Editing a nanobody against a HAD-IA family hydrolase

Target, a HAD-IA family hydrolase from a Patescibacteria bacterium (possibly one domain of the protein): MIKNIIFDFDGVLADTFPFAVNAAMEINKELKLLSDEKINPEEFRSLDMEDFVKEFKISKVKLLFFVLKYRKKLQKEIEGLPTFNDLPHVLHQLRSKKVKLGIVTSNQKKIVQKFLNFNNLEVFDFIFSTFSLFHKEKALLNSLRRFNLKKEETIYVGDETRDIRAAKAAGLKVASVTWGYNFESKLAEYKPDFIINRPQELLDLLQ

Starting nanobody: QVQLQESGGGLVQAGGSLRLSCAASGNTDLTILLGWYRQAPGKEREFVAAIDTRGETDYADSVKGRFTISRDNAKNTVYLQMNSLKPEDTAVYYCASIDGDYWGQGTQVTVSS

A model of the two together, with the target as the first chain:
């Protein structure tokens, strides 16, 4: 049965979507990734990053500069960003059931720790930070090896379709939360093992 | 597919200068955005500066005005000019692709007070 739960950070633990939309608009003015045509934030909920880059023909260089500028903004504002309602309570319940809780993230560990402290979420056994933007499946596999976790006892929790693809490529079960970036209908197309609408349903992953 | 080799590190007094070099070899398509990261003892690796083949740059706030990144596309080499060095700049400096997939082995910079 499931003994380990690995969480993505953005859109799963941290409600970063409103911040991300505003930051993207500010950075786009500087980098001109898209023309000043109307940008519809709802497109972020119906597309993953790879689909978005392809549809709007964003160069890899500009995308990487965008990521650098986005991370600077997030570092300055992370302590003001909320978690999701009921999530702290549920995570403390999971910890009381002796479930190992981890985070795999492209954010610096220090930034994640500031967020966790601010939001009363200091329940995680590890934070695995990676600088790789495009190989989340390798980060997941490396975290399993680093922390001596068995794949068959481990589930990954994400909020975007790329999380589903990464988990499947790593051979992990995946639960998709609907309170993050992508819409449930988009997530369902990629056939995750579970779709979770409320934090309390995380307890159901244990059976 | 890409090798990154740093050079130019060393010991320098506070207020001094150093110039780091990063020679890239292999698939040049993978070197279109390169940069520098650094890691001080007991700390996480952090971003320092980046430059693309067109000369567009970005810097960490902690080094703006003191460090200048540049590149020579003909030599496929990226440079970091570090001026007004402080003891806080002591770290291993890594050349890397900004997507995090390719890293050099690092060069030590030590700034004495």
């Amino acid at each position: 049965m499931i003994k380990n739960i690995i969480f993505d950070f953005d859109g799963v633990l941290a409600d970063t979507f409103p911040f991300a939309v505003n930051a993207a608009m500010e950075i786009n003015k500087e980098l001109k990734l898209l023309s000043d045509e109307k940008i519809n934030p709802e497109e972020f909920r119906s597309l993953d990053m790879e689909d978005f880059v392809k549809e709007f023909k964003i160069s890899k260089v500009k995308l990487l500069f965008f990521v650098l500028k986005y991370r600077k903004k997030l570092q300055k504002e992370i302590e003001g960003l909320p978690t999701f309602n009921d999530l702290p309570h549920v995570l403390h319940q999971l910890r009381s059931k002796k479930v190992k809780l981890g985070i795999v993230t492209s954010n610096q560990k220090k930034i994640v720790q500031k967020f966790l402290n601010f939001n009363n979420l200091e329940v995680f056994d590890f934070i695995f930070s990676t600088f790789s933007l495009f190989h989340k499946e390798k980060a997941l596999l490396n975290s399993l090896r680093r922390f001596n976790l068995k794949k068959e006892e481990t589930i990954y929790v994400g909020d975007e379709t790329r999380d589903i693809r990464a988990a499947k490529a790593a051979g992990l079960k995946v639960a998709s939360v609907t309170w993050g970036y992508n819409f449930e209908s988009k997530l369902a197309e990629y056939k995750p093992d579970f779709i979770i609408n409320r934090p309390q349903e995380l307890l159901d992953l244990l059976q | 597919q890409v090798q990154l080799q740093e050079s130019g590190g060393g010991l320098v007094q506070a207020g001094g200068s150093l110039r780091l070099s990063c020679a890239a070899s292999g698939n040049t398509d993978l070197t279109i955005l390169l940069g520098w990261y650094r890691q001080a003892p007991g700390k996480e690796r952090e971003f320092v500066a980046a430059i693309d083949t067109r000369g567009e740059t970005d810097y960490a706030d902690s080094v703006k005005g003191r460090f200048t990144i540049s590149r020579d596309n003909a030599k496929n080499t990226v440079y970091l000019q570090m001026n007004s060095l402080k003891p806080e700049d002591t770290a291993v400096y890594y050349c890397a692709s900004i997507d995090g997939d390719y890293w050099g082995q690092g060069t030590q910079v030590t700034v004495s007070s």

All structures here are generated by a model, and every effect on binding is estimated from them, with nothing measured. Residues are numbered sequentially along each chain, without an antibody numbering scheme.

The site spans a target helix bearing the hydrophobic Val61, Leu64, Phe65 and Leu68, a neighbouring loop from Phe131 to Phe134, and several lysines. The starting nanobody meets the helix with all three CDRs and the loop with CDR3 and its framework. Edits are always to the binder, and each candidate is built on the current lead, initially the starting sequence.

Candidate 1. T57Y/D58L, both in CDR2. Thr57 only brushes target Phe65, while Asp58 rests against it and forms salt bridges with Lys69 and Lys72. The binder is predicted to outperform the starting design, and both edits carry forward. Tyr57 remains marginal, Leu58 meets target Leu68, and binder Asp61 picks up a salt bridge to Lys72. A nonpolar residue may suit this greasy helix face better than a carboxylate, though the two edits are not tested separately.

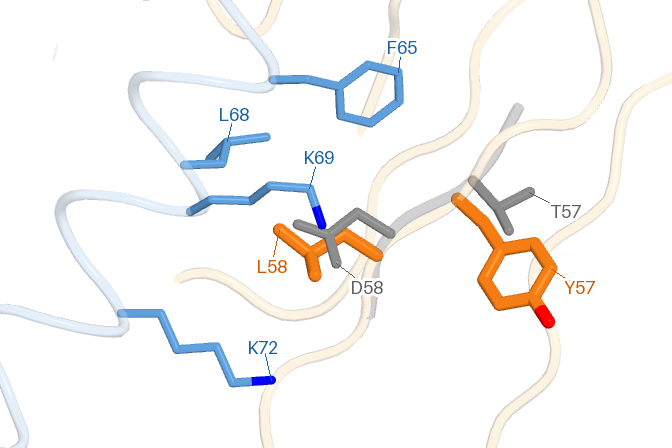
D58L and T57Y near target Phe65, Leu68, Lys69 and Lys72, with old side chains gray, new ones orange and target residues blue. Only one of the repeated predictions is pictured each time, with dashes for its possible hydrogen bonds; only those that persist from model to model count as bonds in the text.

Candidate 2. L30I/L58V/D99K. Leu30 in CDR1 has no consistent contact, and Leu58 touches target Leu68. Asp99 in CDR3 lies against target Leu64 and Phe134 and shares a backbone hydrogen bond with Leu133. By the model's reckoning, this variant is a weaker binder than the current lead. The nanobody repositions: Val58 meets target Val61, Leu64 and Phe65, and Lys99 bonds through its backbone to His135 but sits beside Lys60. Ile30 stays uninvolved, while binder Ile32 loses Val61, and Leu33 and Asp52 lose Phe65. Repulsion between the lysines is a plausible cost, but any of the edits could contribute.

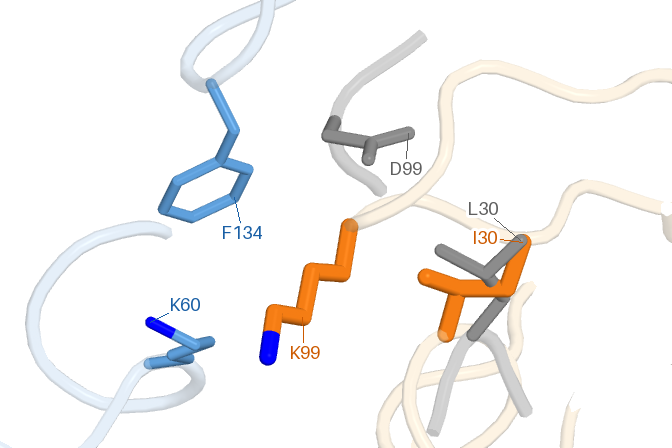
D99K and L30I with target Lys60 and Phe134, the earlier binder overlaid on the new pose.

Candidate 3. D52Y. Asp52 in CDR2 sits against target Val61 and Phe65. The variant is expected to bind far less avidly than the current lead. The model cannot place it reliably, so there are no new contacts to read. An aromatic ring might seem a natural partner for these residues, but there may be too little room, or the aspartate may help shape CDR2.

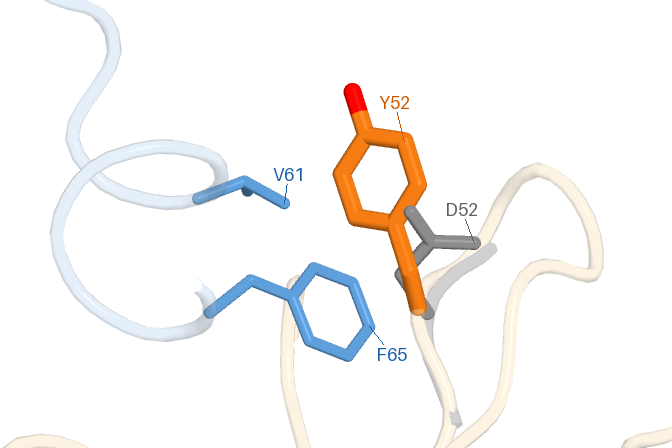
D52Y beside target Val61 and Phe65, the variant overlaid on the lead's pose.

Candidate 4. D52R/E56D. Asp52 contacts target Val61 and Phe65, and its CDR2 neighbour Glu56 also leans on Phe65. The predicted verdict is strongly destabilizing for binding, and no dependable arrangement emerges. Arginine brings length and positive charge toward a lysine-rich helix, while aspartate shortens the reach at 56. Either could be responsible.

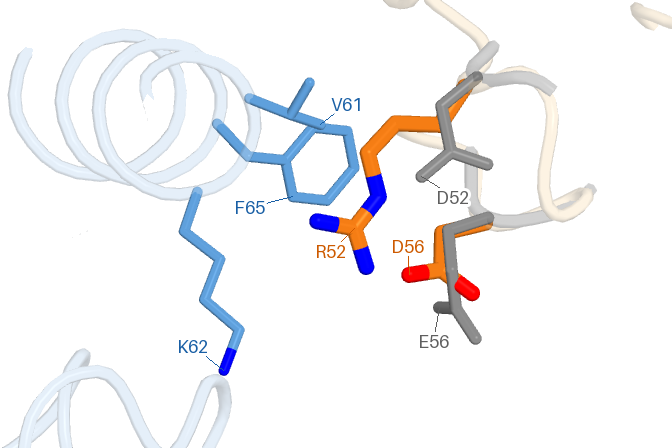
D52R and E56D near target Val61, Lys62 and Phe65.

Candidate 5. A50E/D52W/G100Y. Ala50 in CDR2 grazes target Leu68, Asp52 lies against Val61 and Phe65, and Gly100 in CDR3 skims Phe131 and Ser132. On assessment, the binder is expected to underperform the current lead by a wide margin. Its placement is uncertain. Every edit enlarges a side chain at the interface, and one puts a charge near a leucine, so crowding or charge burial is possible without a clear culprit.

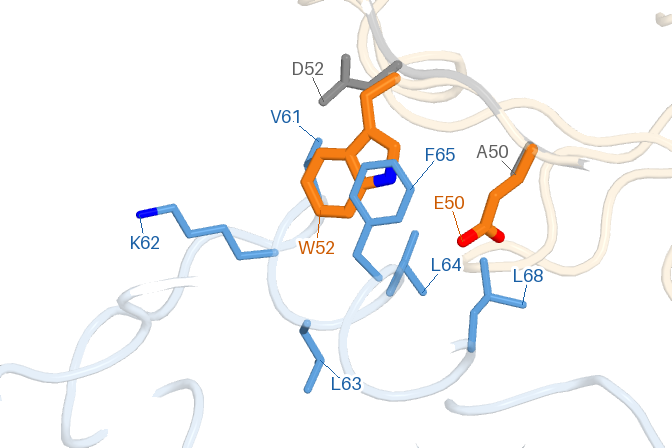
D52W and A50E along target Val61 to Phe65 and Leu68, the variant superposed on the lead's pose.

Candidate 6. D52M. This edit offers a flexible, nonpolar side chain where Asp52 meets target Val61 and Phe65. The model rates the variant a much weaker binder than the current lead and finds no convincing way to dock it. Ring rigidity or positive charge therefore cannot be the whole problem at 52. All replacements so far are larger than aspartate and lack its carboxylate, so size, polar chemistry or both may matter.

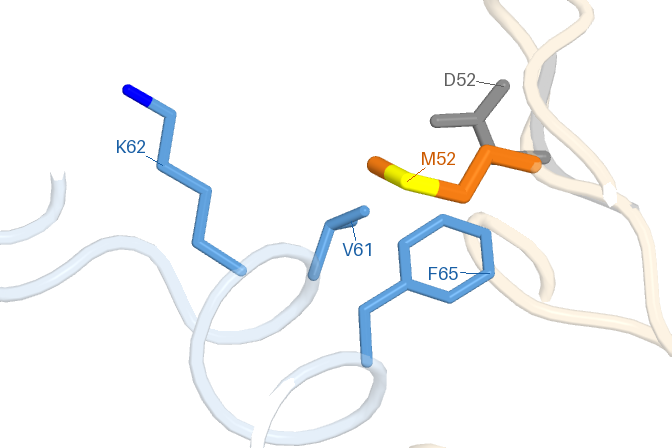
D52M near target Val61, Lys62 and Phe65, the variant overlaid on the lead's pose.

Candidate 7. D101S. Asp101 in CDR3 hydrogen-bonds to target Ser132. The variant is predicted to bind much less avidly than the current lead, and its position on the target is unresolved. Serine can also form hydrogen bonds, but it is shorter and neutral. The reach or charge of aspartate probably helps secure CDR3 against the target loop.

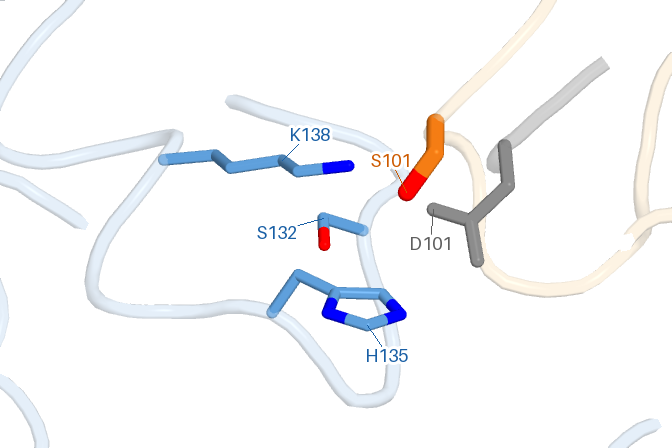
D101S with target Ser132, His135 and Lys138.

Candidate 8. L33Y. Leu33 in CDR1 nestles against target Leu64 and Phe65. The computed verdict is destabilizing for binding. The nanobody settles differently, with Tyr33 against target Lys60 and Val61. Binder Phe47 and Leu58 gain Leu64 and Ile98 gains Lys60, but Ile32 loses Val61, and Asp52 and Glu56 lose Phe65. The broad ring seems to fit the helix less well than leucine does.

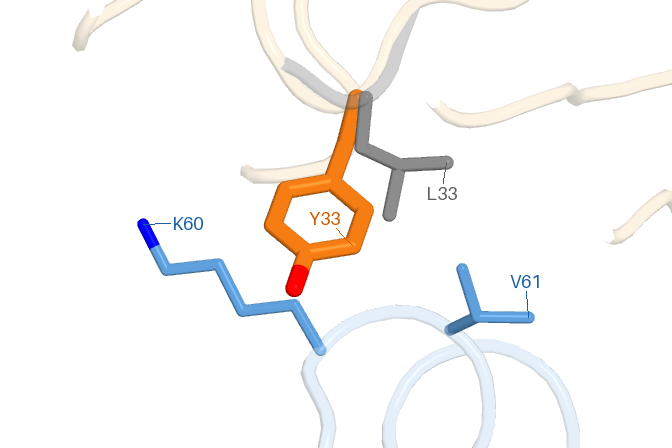
L33Y with target Lys60 and Val61, the earlier binder superposed on the new pose.

Candidate 9. L58A. Leu58 in CDR2 rests on target Leu68. Once assessed, the binder is predicted to outperform the current lead, and it takes over as lead. In a changed orientation, Ala58 contacts target Phe65, binder Phe47 reaches Leu64, and Glu56 hydrogen-bonds to Ser59. Binder Leu33 trades Leu64 and Phe65 for Lys60, while Ile32 loses Val61. The smaller side chain may let the surrounding surface seat better. Candidate 8 also moves the binder, so movement alone does not decide the outcome.

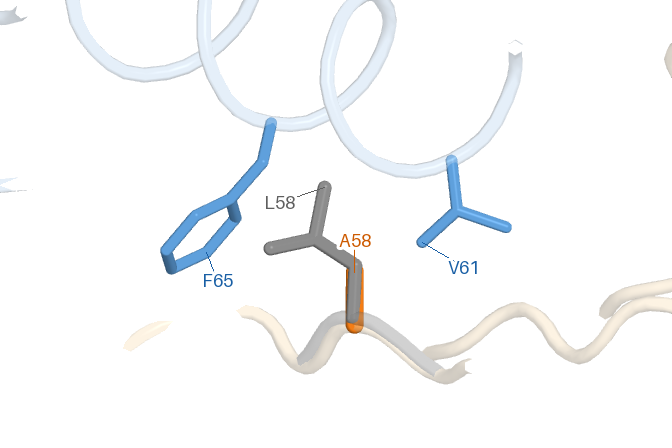
L58A with target Val61 and Phe65, the earlier binder overlaid on the new pose.

Candidate 10. G55R/D99G. Gly55 in CDR2 has no regular partner on the target. Asp99 now lies along target Lys60, forms a salt bridge with it, and bonds through its backbone to His135. By the model's estimate, this is a far weaker binder than the current lead, with no trustworthy docking. Glycine at 99 removes the ion pair and may loosen CDR3, while arginine at 55 could strain a CDR2 turn. The effects cannot be separated.

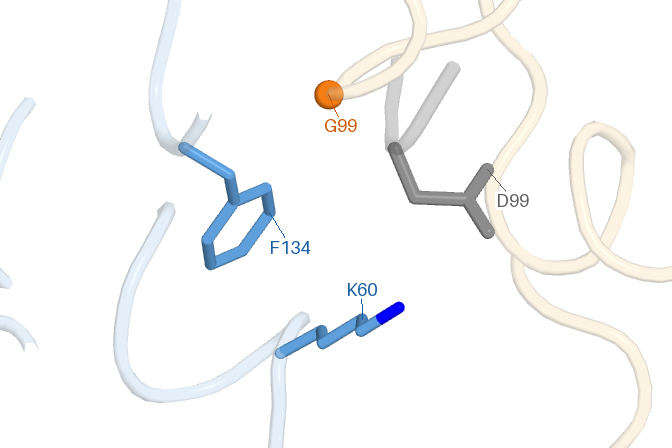
D99G with target Lys60 and Phe134.

Candidate 11. A58L/D99F/G100A. Ala58 touches target Phe65, Asp99 pairs with Lys60 and bonds to His135, and Gly100 lightly contacts His135 and Lys138. The variant is predicted to bind more avidly than the current lead, and all three edits carry forward. Phe99 settles among target Leu63, Leu64, Val67, Leu133 and Phe134, linking helix and loop. Leu58 covers Leu64 and Phe65, and the Ala100 backbone hydrogen-bonds to Lys138. Binder Ile32 gains Lys60, Leu33 regains Leu64, and Glu44 meets Lys110, while Glu56 loses Lys62. Burying a ring in this hydrophobic patch could outweigh the lost salt bridge, though no edit is isolated. Leucine's return suggests that the preferred size at 58 depends on the rest of the interface.

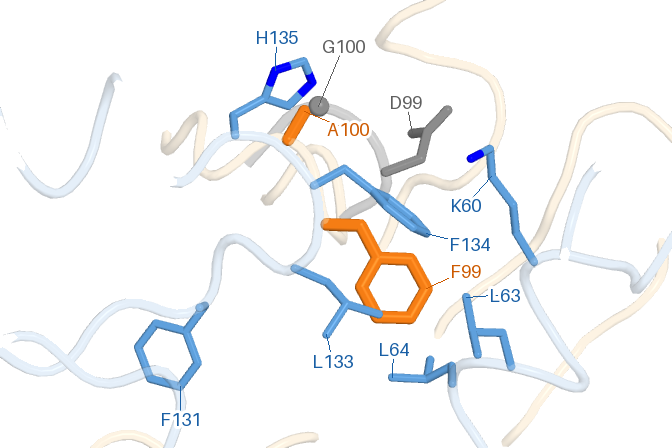
D99F and G100A with target Lys60, Leu63, Leu64, Phe131, Leu133, Phe134 and His135, the earlier binder overlaid on the new pose.

Candidate 12. Y57W/I98V/Y102E. Tyr57 brushes target Val61. In CDR3, Ile98 contacts Leu64 and Tyr102 grazes Lys138. The predicted effect on binding is destabilizing. Trp57 stays peripheral, Val98 keeps Leu64, and Glu102 forms a salt bridge with Lys138. However, binder Ala100 loses its bond to that lysine, Ile32 loses Lys60, and Leu33 loses Leu64. Glutamate may draw Lys138 away from the backbone, or the smaller valine may loosen the packing.

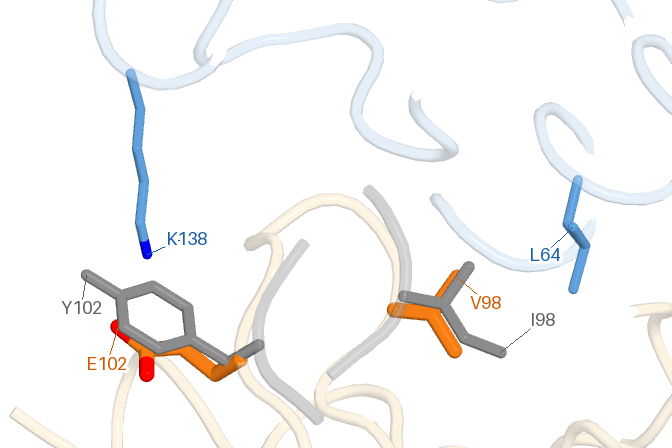
I98V and Y102E with target Leu64 and Lys138.

Candidate 13. L30I/D52Y. In the current lead, Leu30 just reaches target His135 and Asp52 lies against Val61. The binder is predicted to underperform the lead badly, and the model settles on no credible placement. This echoes candidate 3 and suggests that position 52 remains restrictive in the newer orientation, although L30I may contribute.

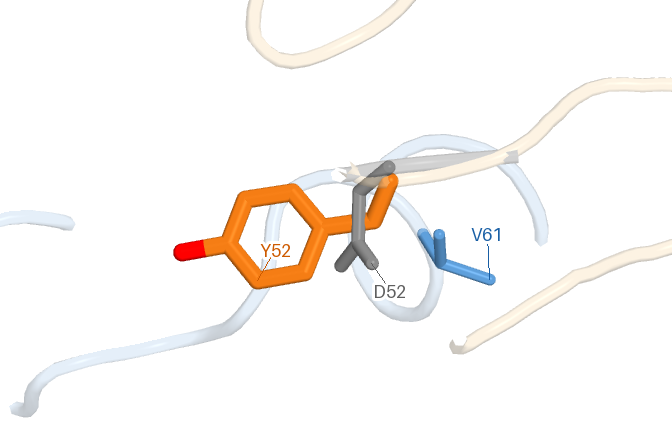
D52Y beside target Val61, the variant superposed on the lead's pose.

Candidate 14. R54P/Y57F/I98L. Arg54 in CDR2 makes no lasting contact, Tyr57 skims target Val61, and Ile98 sits against Leu64. The model reckons this variant a much weaker binder than the current lead. Each new residue keeps its predecessor's contact pattern, but binder Ile32 loses Lys60 and Ala100 loses its bond to Lys138. These modest changes do not explain so large a drop. Proline may distort CDR2, or the branching of Ile98 may matter, since candidate 12 loses these contacts too.

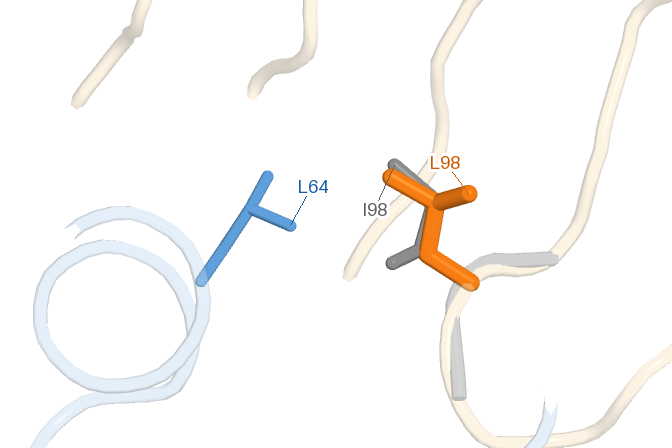
I98L with target Leu64.

Candidate 15. L33I. Leu33 lies against target Lys60 and Leu64. The variant is expected to bind far less avidly than the current lead, and it cannot be positioned with confidence. Isoleucine matches leucine in size but branches closer to the backbone. Together with candidate 8, this suggests that the position needs a particular shape as well as hydrophobicity.

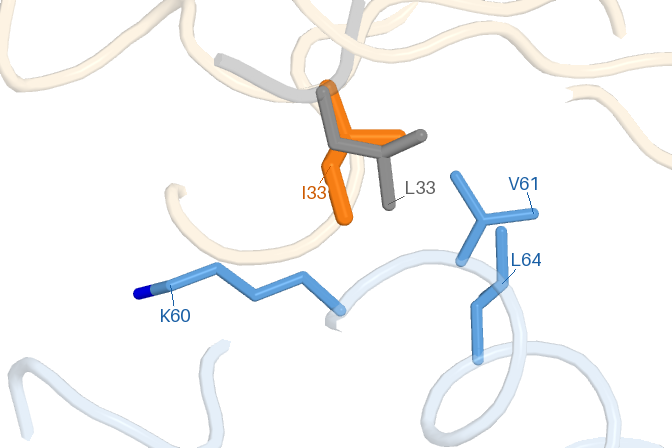
L33I with target Lys60, Val61 and Leu64.

The best design overall is candidate 11, which differs from the start by T57Y/D58L/D99F/G100A. It is predicted to bind far better than the starting nanobody, with moderate confidence in the modelled interface.

Final sequence: QVQLQESGGGLVQAGGSLRLSCAASGNTDLTILLGWYRQAPGKEREFVAAIDTRGEYLYADSVKGRFTISRDNAKNTVYLQMNSLKPEDTAVYYCASIFADYWGQGTQVTVSS

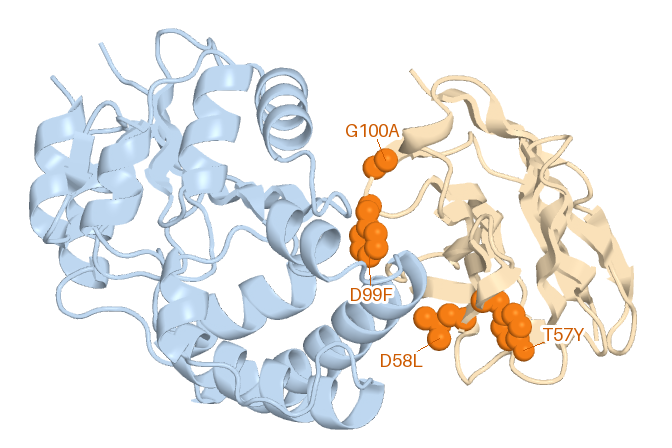
The whole final complex, with the target pale blue, the binder pale orange and side chains that differ from the start as orange spheres.

For this target, the predictions favor hydrophobic coverage of the helix, centred on its Leu64. Binder Leu33, Phe47, Ile98 and a nonpolar residue at 58 supply it, with alanine or leucine preferred at 58 according to context. The best design also sets Phe99 between helix and loop, and framework Tyr37 and Trp103 against target Phe131, though those framework positions are never varied.

Around this core, the predictions favor keeping aspartate at binder 52, next to target Val61, and at 101, which engages Thr130, Ser132 and Lys138. The lead adds a backbone bond from Ala100 to target Lys138 and polar links from its Glu44, Glu56 and Asp61 to target Lys110, Ser59 and Lys72, respectively.

The clearest edits to avoid are larger residues at 52, serine at 101, and tyrosine or isoleucine at 33. Lysine or glycine at 99 and valine or leucine at 98 are also suspect, but appear only alongside other edits. Although lysines surround the site, the predictions appear to reward close fit more reliably than extra salt bridges.